# Designing a minibinder for a phosphotyrosine protein phosphatase I domain

The target is a phosphotyrosine protein phosphatase I domain-containing protein.

Target sequence: MVTVLFICTGNAARSQMAEGLLKNMNSRLNVLSAGTKPEGLNPKATIAMEKIGIDISNQISKNITDLEWKEADYAITLCGSANETCVSMPWPENCIKFHWPIKDPKTAEEFQIARDDIKRRIEKFLEEL

Starting binder sequence: QSLAELERFYYREEDYLNDRRMRRHRRRMQRQRARRERERQGQAGQGQQQDEQDEQQDEQDEQQDEQMAEIMRGLGRILAA

Predicted structure:
């Protein structure tokens, strides 16, 4: 089973929406998200996802150090700060790393833009598997 | 403004580097699948020299892209300030 780990600093918005999107689009993957400084699930992310029929309200904001991050087959960072941290971590050679630069959303509209951008990147990612 | 231009450049270049990384990954996966299929058909070793040449090219491209990626990480720190 392929494990995909989405990472951002807070694990509050972008990585949570990515987790929800990929889980909804492919049930064969083990999809996780984490942060380097977790901040709790942001309600604007929950609202943005609900608008497209995806319920992420049960997802948990968590620290990457609390996960078996070395078990990931793909590690995908969504912000520059998380990318900086992840570049320096001793990932196994078989872990494929990507960086999807998504601007930190602030407004409800920006959350929807970020959600849609992440969805497009996930669609492309799934085509390459 | 100059800062806004730098920000647009940053996201454009990060997307470009990511697209190149995805394409390299696809090529590597395709070579691996093709190699496994040849082994399954009793043709182990066919295409090994071509596979090695293709991987060497991907490694060169990856090394060049990583140099640019390091520059872009620095720019990202400036924009986050």

All structures and effects described here come from computation, and none was measured by experiment.

## The face of helix 1

What does Glu14Lys do to the starting binder, which serves as the first template? The swap is predicted to be strongly deleterious. Glu14 rests against the target's His99 and Pro101, whereas the lysine variant cannot be placed reliably on the target. A positive charge may be unwelcome on the loop that also carries the target's Lys103.

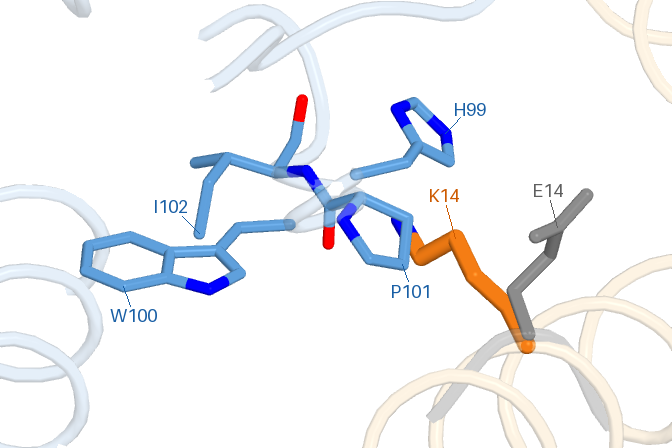
Glu14Lys laid onto the earlier design's pose near the target's His99, Trp100, Pro101 and Ile102, with the old side chain gray, the new one orange and target residues blue. Dashes in these pictures mark polar contacts in a single prediction; the discussion ignores those that don't recur across predictions.

How do Asp19Arg and His25Gln fare together? This variant underperforms by a wide margin in silico. In the template, Asp19 forms a salt bridge with the target's Lys124, while His25 hydrogen-bonds to the target's Tyr74 and lies against that ring, Ile96 and Phe98. Reversing one charge and removing an aromatic ring leaves no dependable model of the complex, and either swap could be responsible.

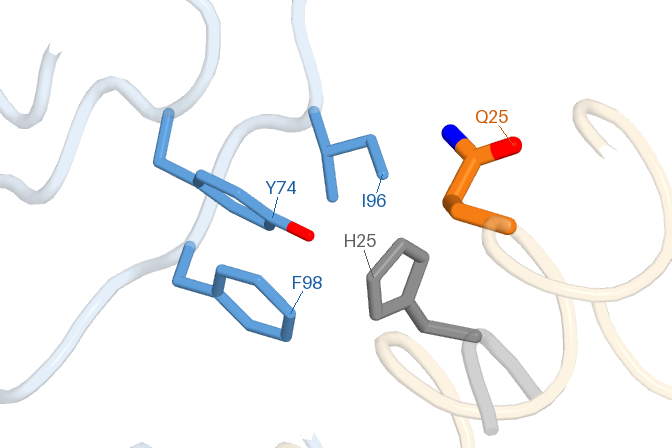
His25Gln beside the target's Tyr74, Ile96 and Phe98.

## Helices 1 and 2 side by side

What comes of pairing Arg26Gln with Gly76Glu? The pair is predicted to be highly beneficial. Arg26 forms a salt bridge with the target's Glu128, and glutamine trades this for a hydrogen bond to the same residue's backbone. On helix 2, Gly76 has no lasting contact, but glutamate reaches the target's Gly80, hydrogen-bonding to its backbone and to His99.

Helix 1 gains as well: Tyr10 hydrogen-bonds to the target's His99 and touches Pro101, and the binder's Asn18 bonds to the His99 backbone. Both helices now meet at that histidine, which plausibly steadies the complex, although the credit cannot be divided between the swaps. This variant becomes the template.

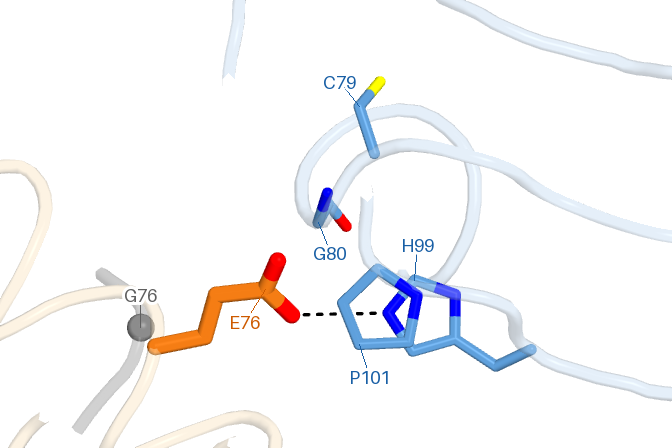
Gly76Glu with the target's Cys79, Gly80, His99 and Pro101.

What happens with Tyr11Trp and Glu76Asp combined? In silico, the variant underperforms badly. Tryptophan keeps tyrosine's contacts with the target's Pro101 and Lys103 and adds Ile102. Aspartate, one carbon shorter than glutamate, only grazes the target's Gly80 and makes neither of the former hydrogen bonds. The binder's Tyr10 also loses its bond to the target's His99. The shorter reach is a likely cause, but the bulkier ring may contribute.

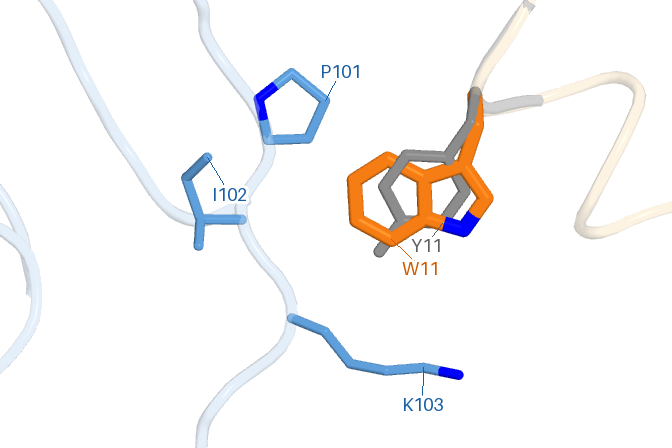
Tyr11Trp against the target's Pro101, Ile102 and Lys103.

Does Arg23Gln, on helix 1, make a difference? It is predicted to be deleterious. Neither arginine nor glutamine keeps a consistent contact with the target, so the contacts do not explain this result.

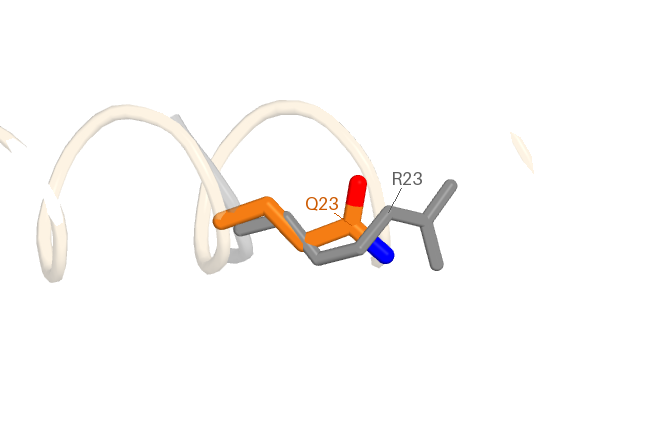
Arg23Gln, with no target residue close enough to be drawn.

How does the binder respond to Met22Asn? The swap is strongly deleterious in the prediction. Met22 on helix 1 nestles against the target's Phe98, Phe125 and Glu128, and with asparagine the binder has no well-defined placement. A short, polar amide is probably a poor substitute for a long, nonpolar side chain next to aromatic rings.

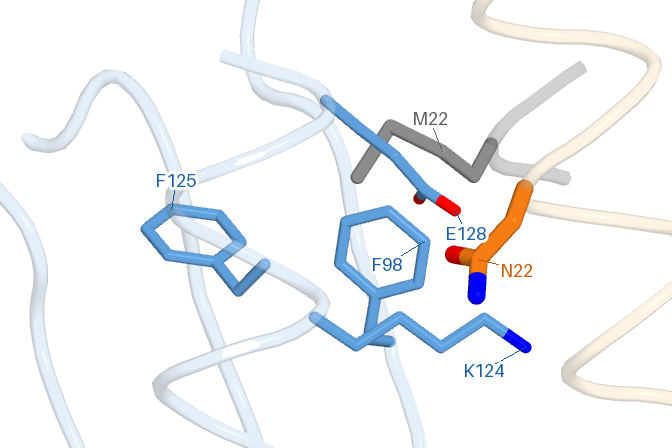
Met22Asn among the target's Phe98, Lys124, Phe125 and Glu128.

And if Arg21Tyr is made along with Arg77Glu? The combination greatly underperforms the template in silico. Arg21 on helix 1 leans on the target's Phe98, and Arg77 on helix 2 forms a salt bridge with the target's Glu84. The variant's position on the target is too uncertain to read contacts from. Glutamate could repel Glu84 and a rigid tyrosine could crowd Phe98, but these effects cannot be separated.

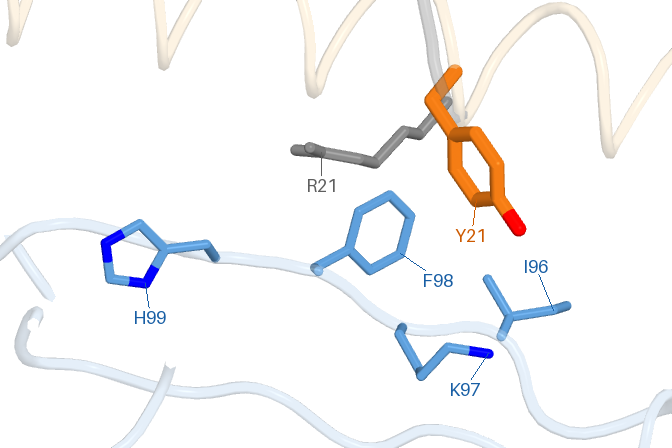
Arg21Tyr next to the target's Ile96, Lys97, Phe98 and His99.

What is the effect of Glu76Asn alone? The prediction is that it is deleterious. Asparagine still touches the target's Gly80 but lacks glutamate's hydrogen bonds to Gly80 and His99. The binder's Tyr10 and Asn18 lose their bonds to the target's His99 too, and Tyr10 leaves Pro101. Meanwhile, the binder's His25 gains contact with the target's Phe98, and its Arg23 comes near the similarly charged Lys124.

The lost bonds are ones that arrived with Glu76, suggesting that it helps hold helix 1 in place. Since aspartate also fails to reach His99, length seems to matter here.

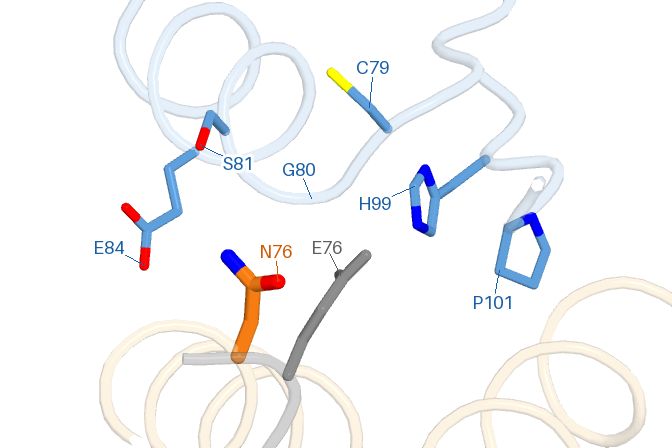
Glu76Asn with the target's Cys79, Gly80, Ser81, Glu84, His99 and Pro101.

## Helix 1 and the target's charged side chains

How does Asp19Arg behave by itself? It underperforms heavily in silico. The salt bridge to the target's Lys124 gives way to a close approach between positive charges. One turn away, the binder's Asp15 loses its salt bridge to the target's Arg121, while Gln26 gains some contact with the target's Glu128. Repulsion from this basic patch is the likely explanation. This swap is harmful even without His25Gln, whose own effect remains unknown.

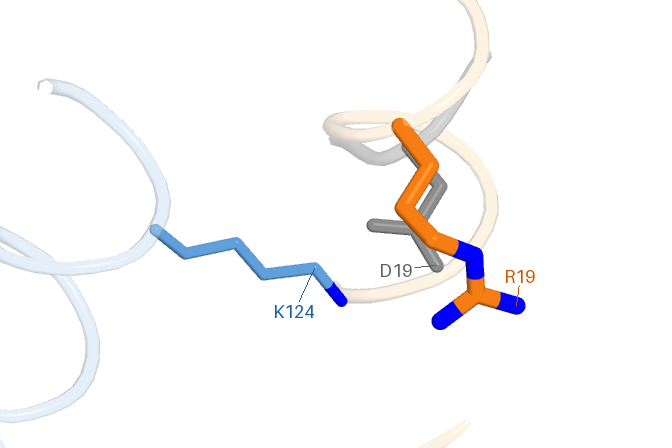
Asp19Arg near the target's Lys124.

What about Asn18Asp? The variant underperforms the template in silico. Asn18 touches the target's Phe98 and hydrogen-bonds to the His99 backbone. Aspartate instead bonds to the target's Trp100 and forms a salt bridge with Arg121.

The rest of helix 1 adjusts. Tyr10 loses the target's His99 and Pro101, and Gln26 touches the target's Glu128 without its backbone bond. The binder's His25 and Arg33 gain contacts with the target's Phe98 and the Leu129 backbone, respectively. The new salt bridge apparently does not repay the loss of the arrangement around His99.

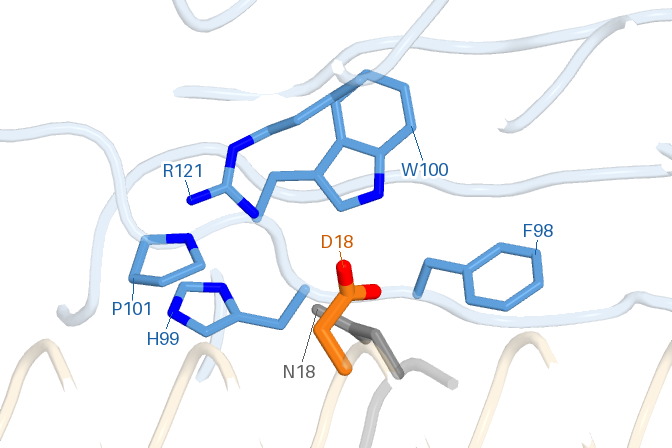
Asn18Asp with the target's Phe98, His99, Trp100, Pro101 and Arg121.

Where does Met22Arg leave the design? A large deleterious effect is predicted. Arginine keeps methionine's contacts with the target's Phe98 and Glu128 and even forms a salt bridge with the latter. However, it loses Phe125 and brings its charge close to the target's Lys124. As with asparagine, a polar end group seems ill suited to this partly aromatic site.

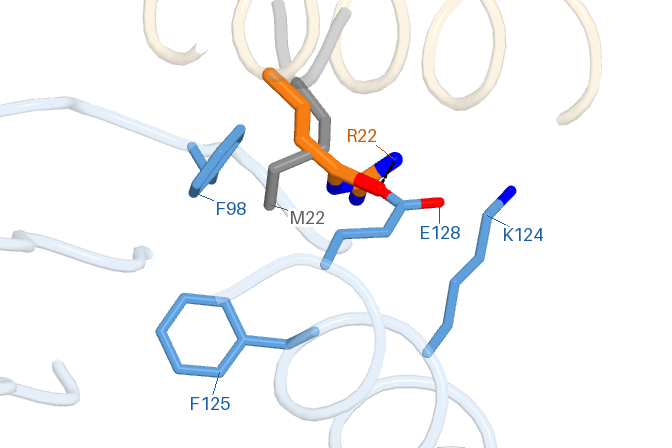
Met22Arg among the target's Phe98, Lys124, Phe125 and Glu128.

What does Glu7Ser do near the start of helix 1? It is predicted to be severely deleterious. Glu7 forms a salt bridge with the target's Lys103, and the serine variant yields no trustworthy model of the complex. Serine has neither the charge nor the reach of glutamate, so this end of the helix probably loses an anchor.

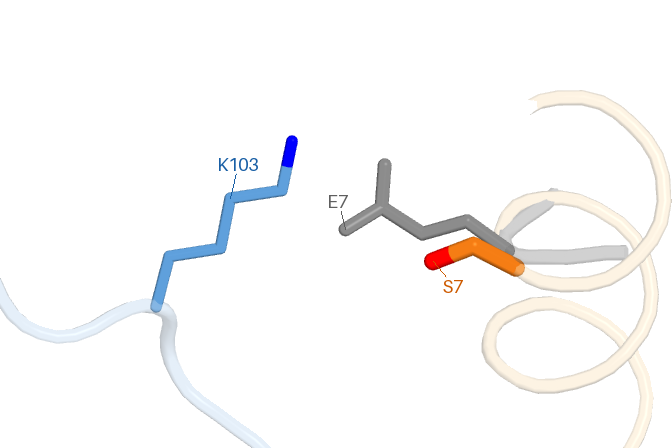
Glu7Ser laid onto the earlier design's pose near the target's Lys103.

## Helix 2 at the target's Glu84

How does Arg77Met compare with the template? It underperforms in silico. Arg77 lies against the target's Glu84 and pairs with its charge, whereas methionine makes no persistent contact. The binder's Arg73 takes up a salt bridge with Glu84, which may cushion the loss. A long side chain without the positive charge appears insufficient here.

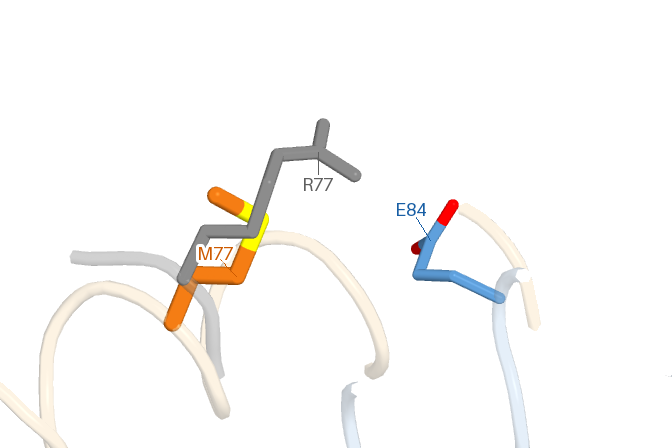
Arg77Met near the target's Glu84.

What follows from Arg73Glu, one turn away? The predicted effect is strongly deleterious. Arg73 stretches across the target's Asn83, Glu84 and Val87, and with glutamate the binder's placement becomes uncertain. An acid facing Glu84 probably causes repulsion, in addition to removing arginine's broad contact with this target helix.

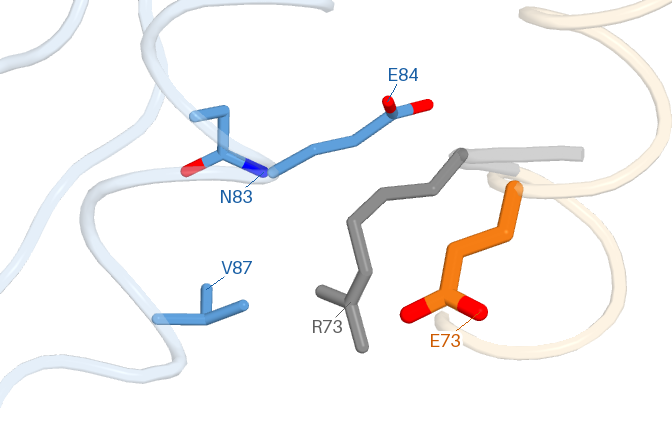
Arg73Glu beside the target's Asn83, Glu84 and Val87.

## Helix 1 along the target's Phe98 and His99

What does Met22Leu bring? This swap is deleterious in the prediction, though less so than asparagine or arginine at this position. Leucine retains the target's Phe98 and Glu128 but touches Lys124 in place of Phe125. The binder's Gln26 gains a hydrogen bond to the target's Glu128. Nonpolar character seems to be only part of the requirement, with methionine's longer, unbranched chain better able to reach Phe125.

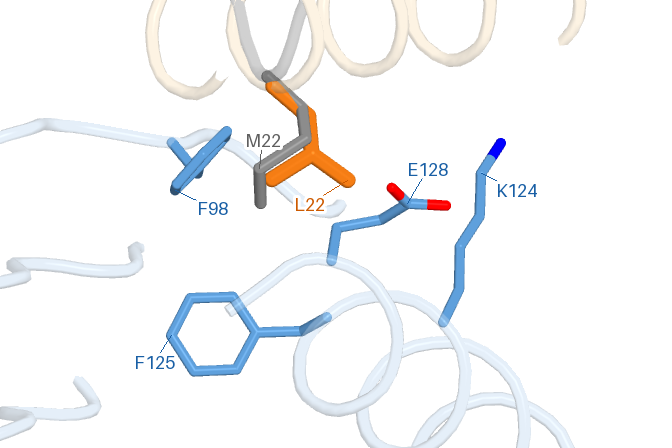
Met22Leu among the target's Phe98, Lys124, Phe125 and Glu128.

How does the binder take Asn18Gln? The variant underperforms substantially in silico. Glutamine preserves the hydrogen bond to the target's His99 backbone but rests on His99 instead of Phe98. Elsewhere, the binder's Tyr10 leaves the target's Pro101, Arg73 leaves the target's Glu84, and Gln26 exchanges its backbone bond to the target's Glu128 for simple contact. The binder's Arg21 and His25 gain contacts with the target's Lys97 backbone and Phe98, respectively.

The extra carbon may push the binder slightly out of register. Taken with the aspartate result, this suggests that both asparagine's length and its neutral amide matter.

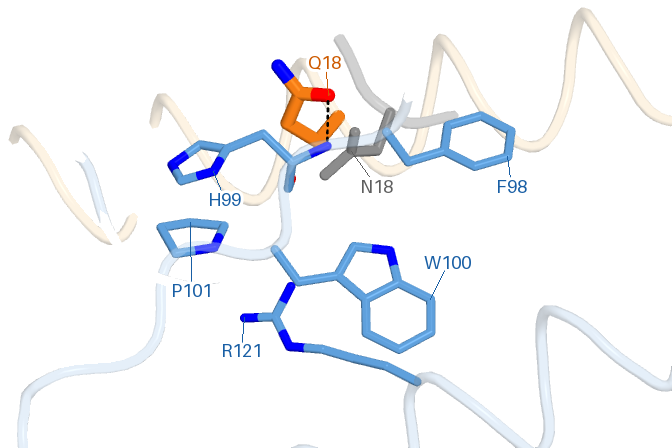
Asn18Gln with the target's Phe98, His99, Trp100, Pro101 and Arg121.

What is the outcome of Arg21Ile? The variant outperforms the template in silico and replaces it. Both side chains lie against the target's Phe98, so the contacts alone do not explain the gain. Compact, nonpolar isoleucine may suit the ring better than a flexible, charged arginine. Tyrosine, tried only alongside Arg77Glu, offers no clean comparison.

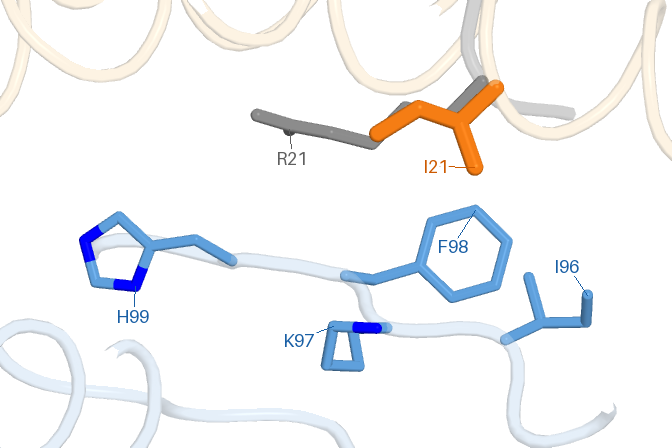
Arg21Ile next to the target's Ile96, Lys97, Phe98 and His99.

What does Glu14Gln do? It is predicted to be beneficial, and the swap is kept. In the current template, Glu14 touches only the target's Pro101. Glutamine retains that contact, settles against His99 and hydrogen-bonds to its backbone. An amide can donate a hydrogen bond where a charged carboxylate cannot, which may explain the gain. Given the lysine result, the position seems to prefer a neutral donor to either charge.

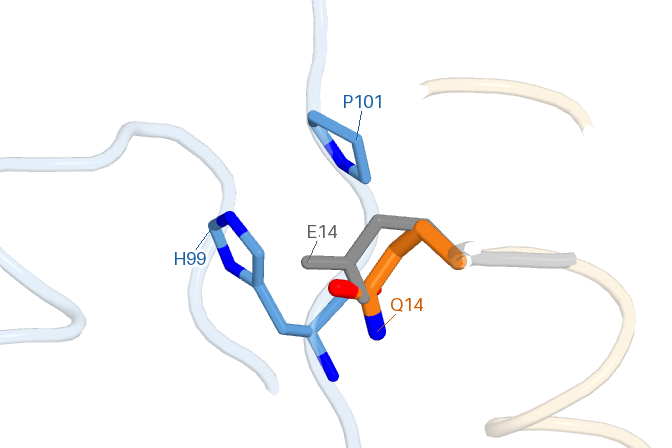
Glu14Gln with the target's His99 and Pro101.

## The whole interface

The best design overall carries Glu14Gln, Arg21Ile, Arg26Gln and Gly76Glu. It greatly outperforms the starting binder in silico, and its interface is modelled with confidence.

Final binder sequence: QSLAELERFYYREQDYLNDRIMRRHQRRMQRQRARRERERQGQAGQGQQQDEQDEQQDEQDEQQDEQMAEIMRGLERILAA

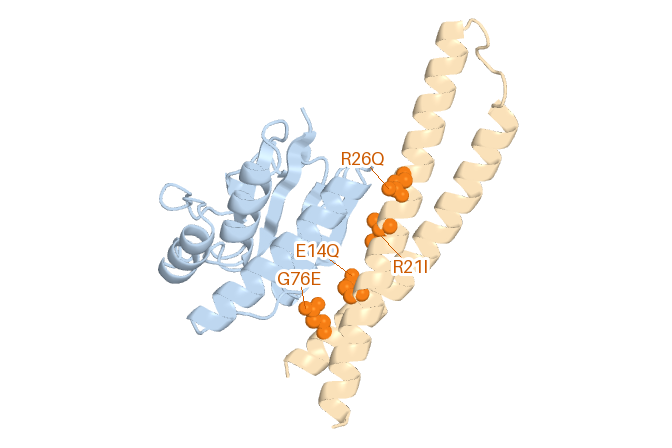
The final complex, with the target pale blue, the binder pale orange and the side chains that differ from the start shown as orange spheres.

## What this target wants from a binder

The predictions favor hydrogen bonds from both helices to the target's His99. Neutral amides at binder positions 14 and 18, glutamine and asparagine respectively, engage its backbone, while a glutamate at 76 spans His99 and Gly80. Nearby, the binder's Tyr10 and Tyr11 cover the target's Pro101.

Against the target's Phe98, the predictions favor nonpolar side chains: isoleucine at binder position 21 and methionine at 22, which also reaches the target's Phe125. The binder's His25 meets the target's Tyr74 and Ile96, and its Gln26 bonds to the target's Glu128 backbone, though neither position was changed alone.

Around this center, the favored charges complement the target's. The binder's Glu7, Asp15 and Asp19 pair with the target's Lys103, Arg121 and Lys124, and its Arg73 and Arg77 face the target's Glu84.

The predictions argue against reversing the charge at binder positions 14, 19 or 73, removing it at 7, 23 or 77, shortening the side chain at 76, lengthening or charging the one at 18, and making 22 polar or branched. A new salt bridge is no guarantee of tighter predicted binding when it displaces contacts around the target's Phe98, His99 and Phe125.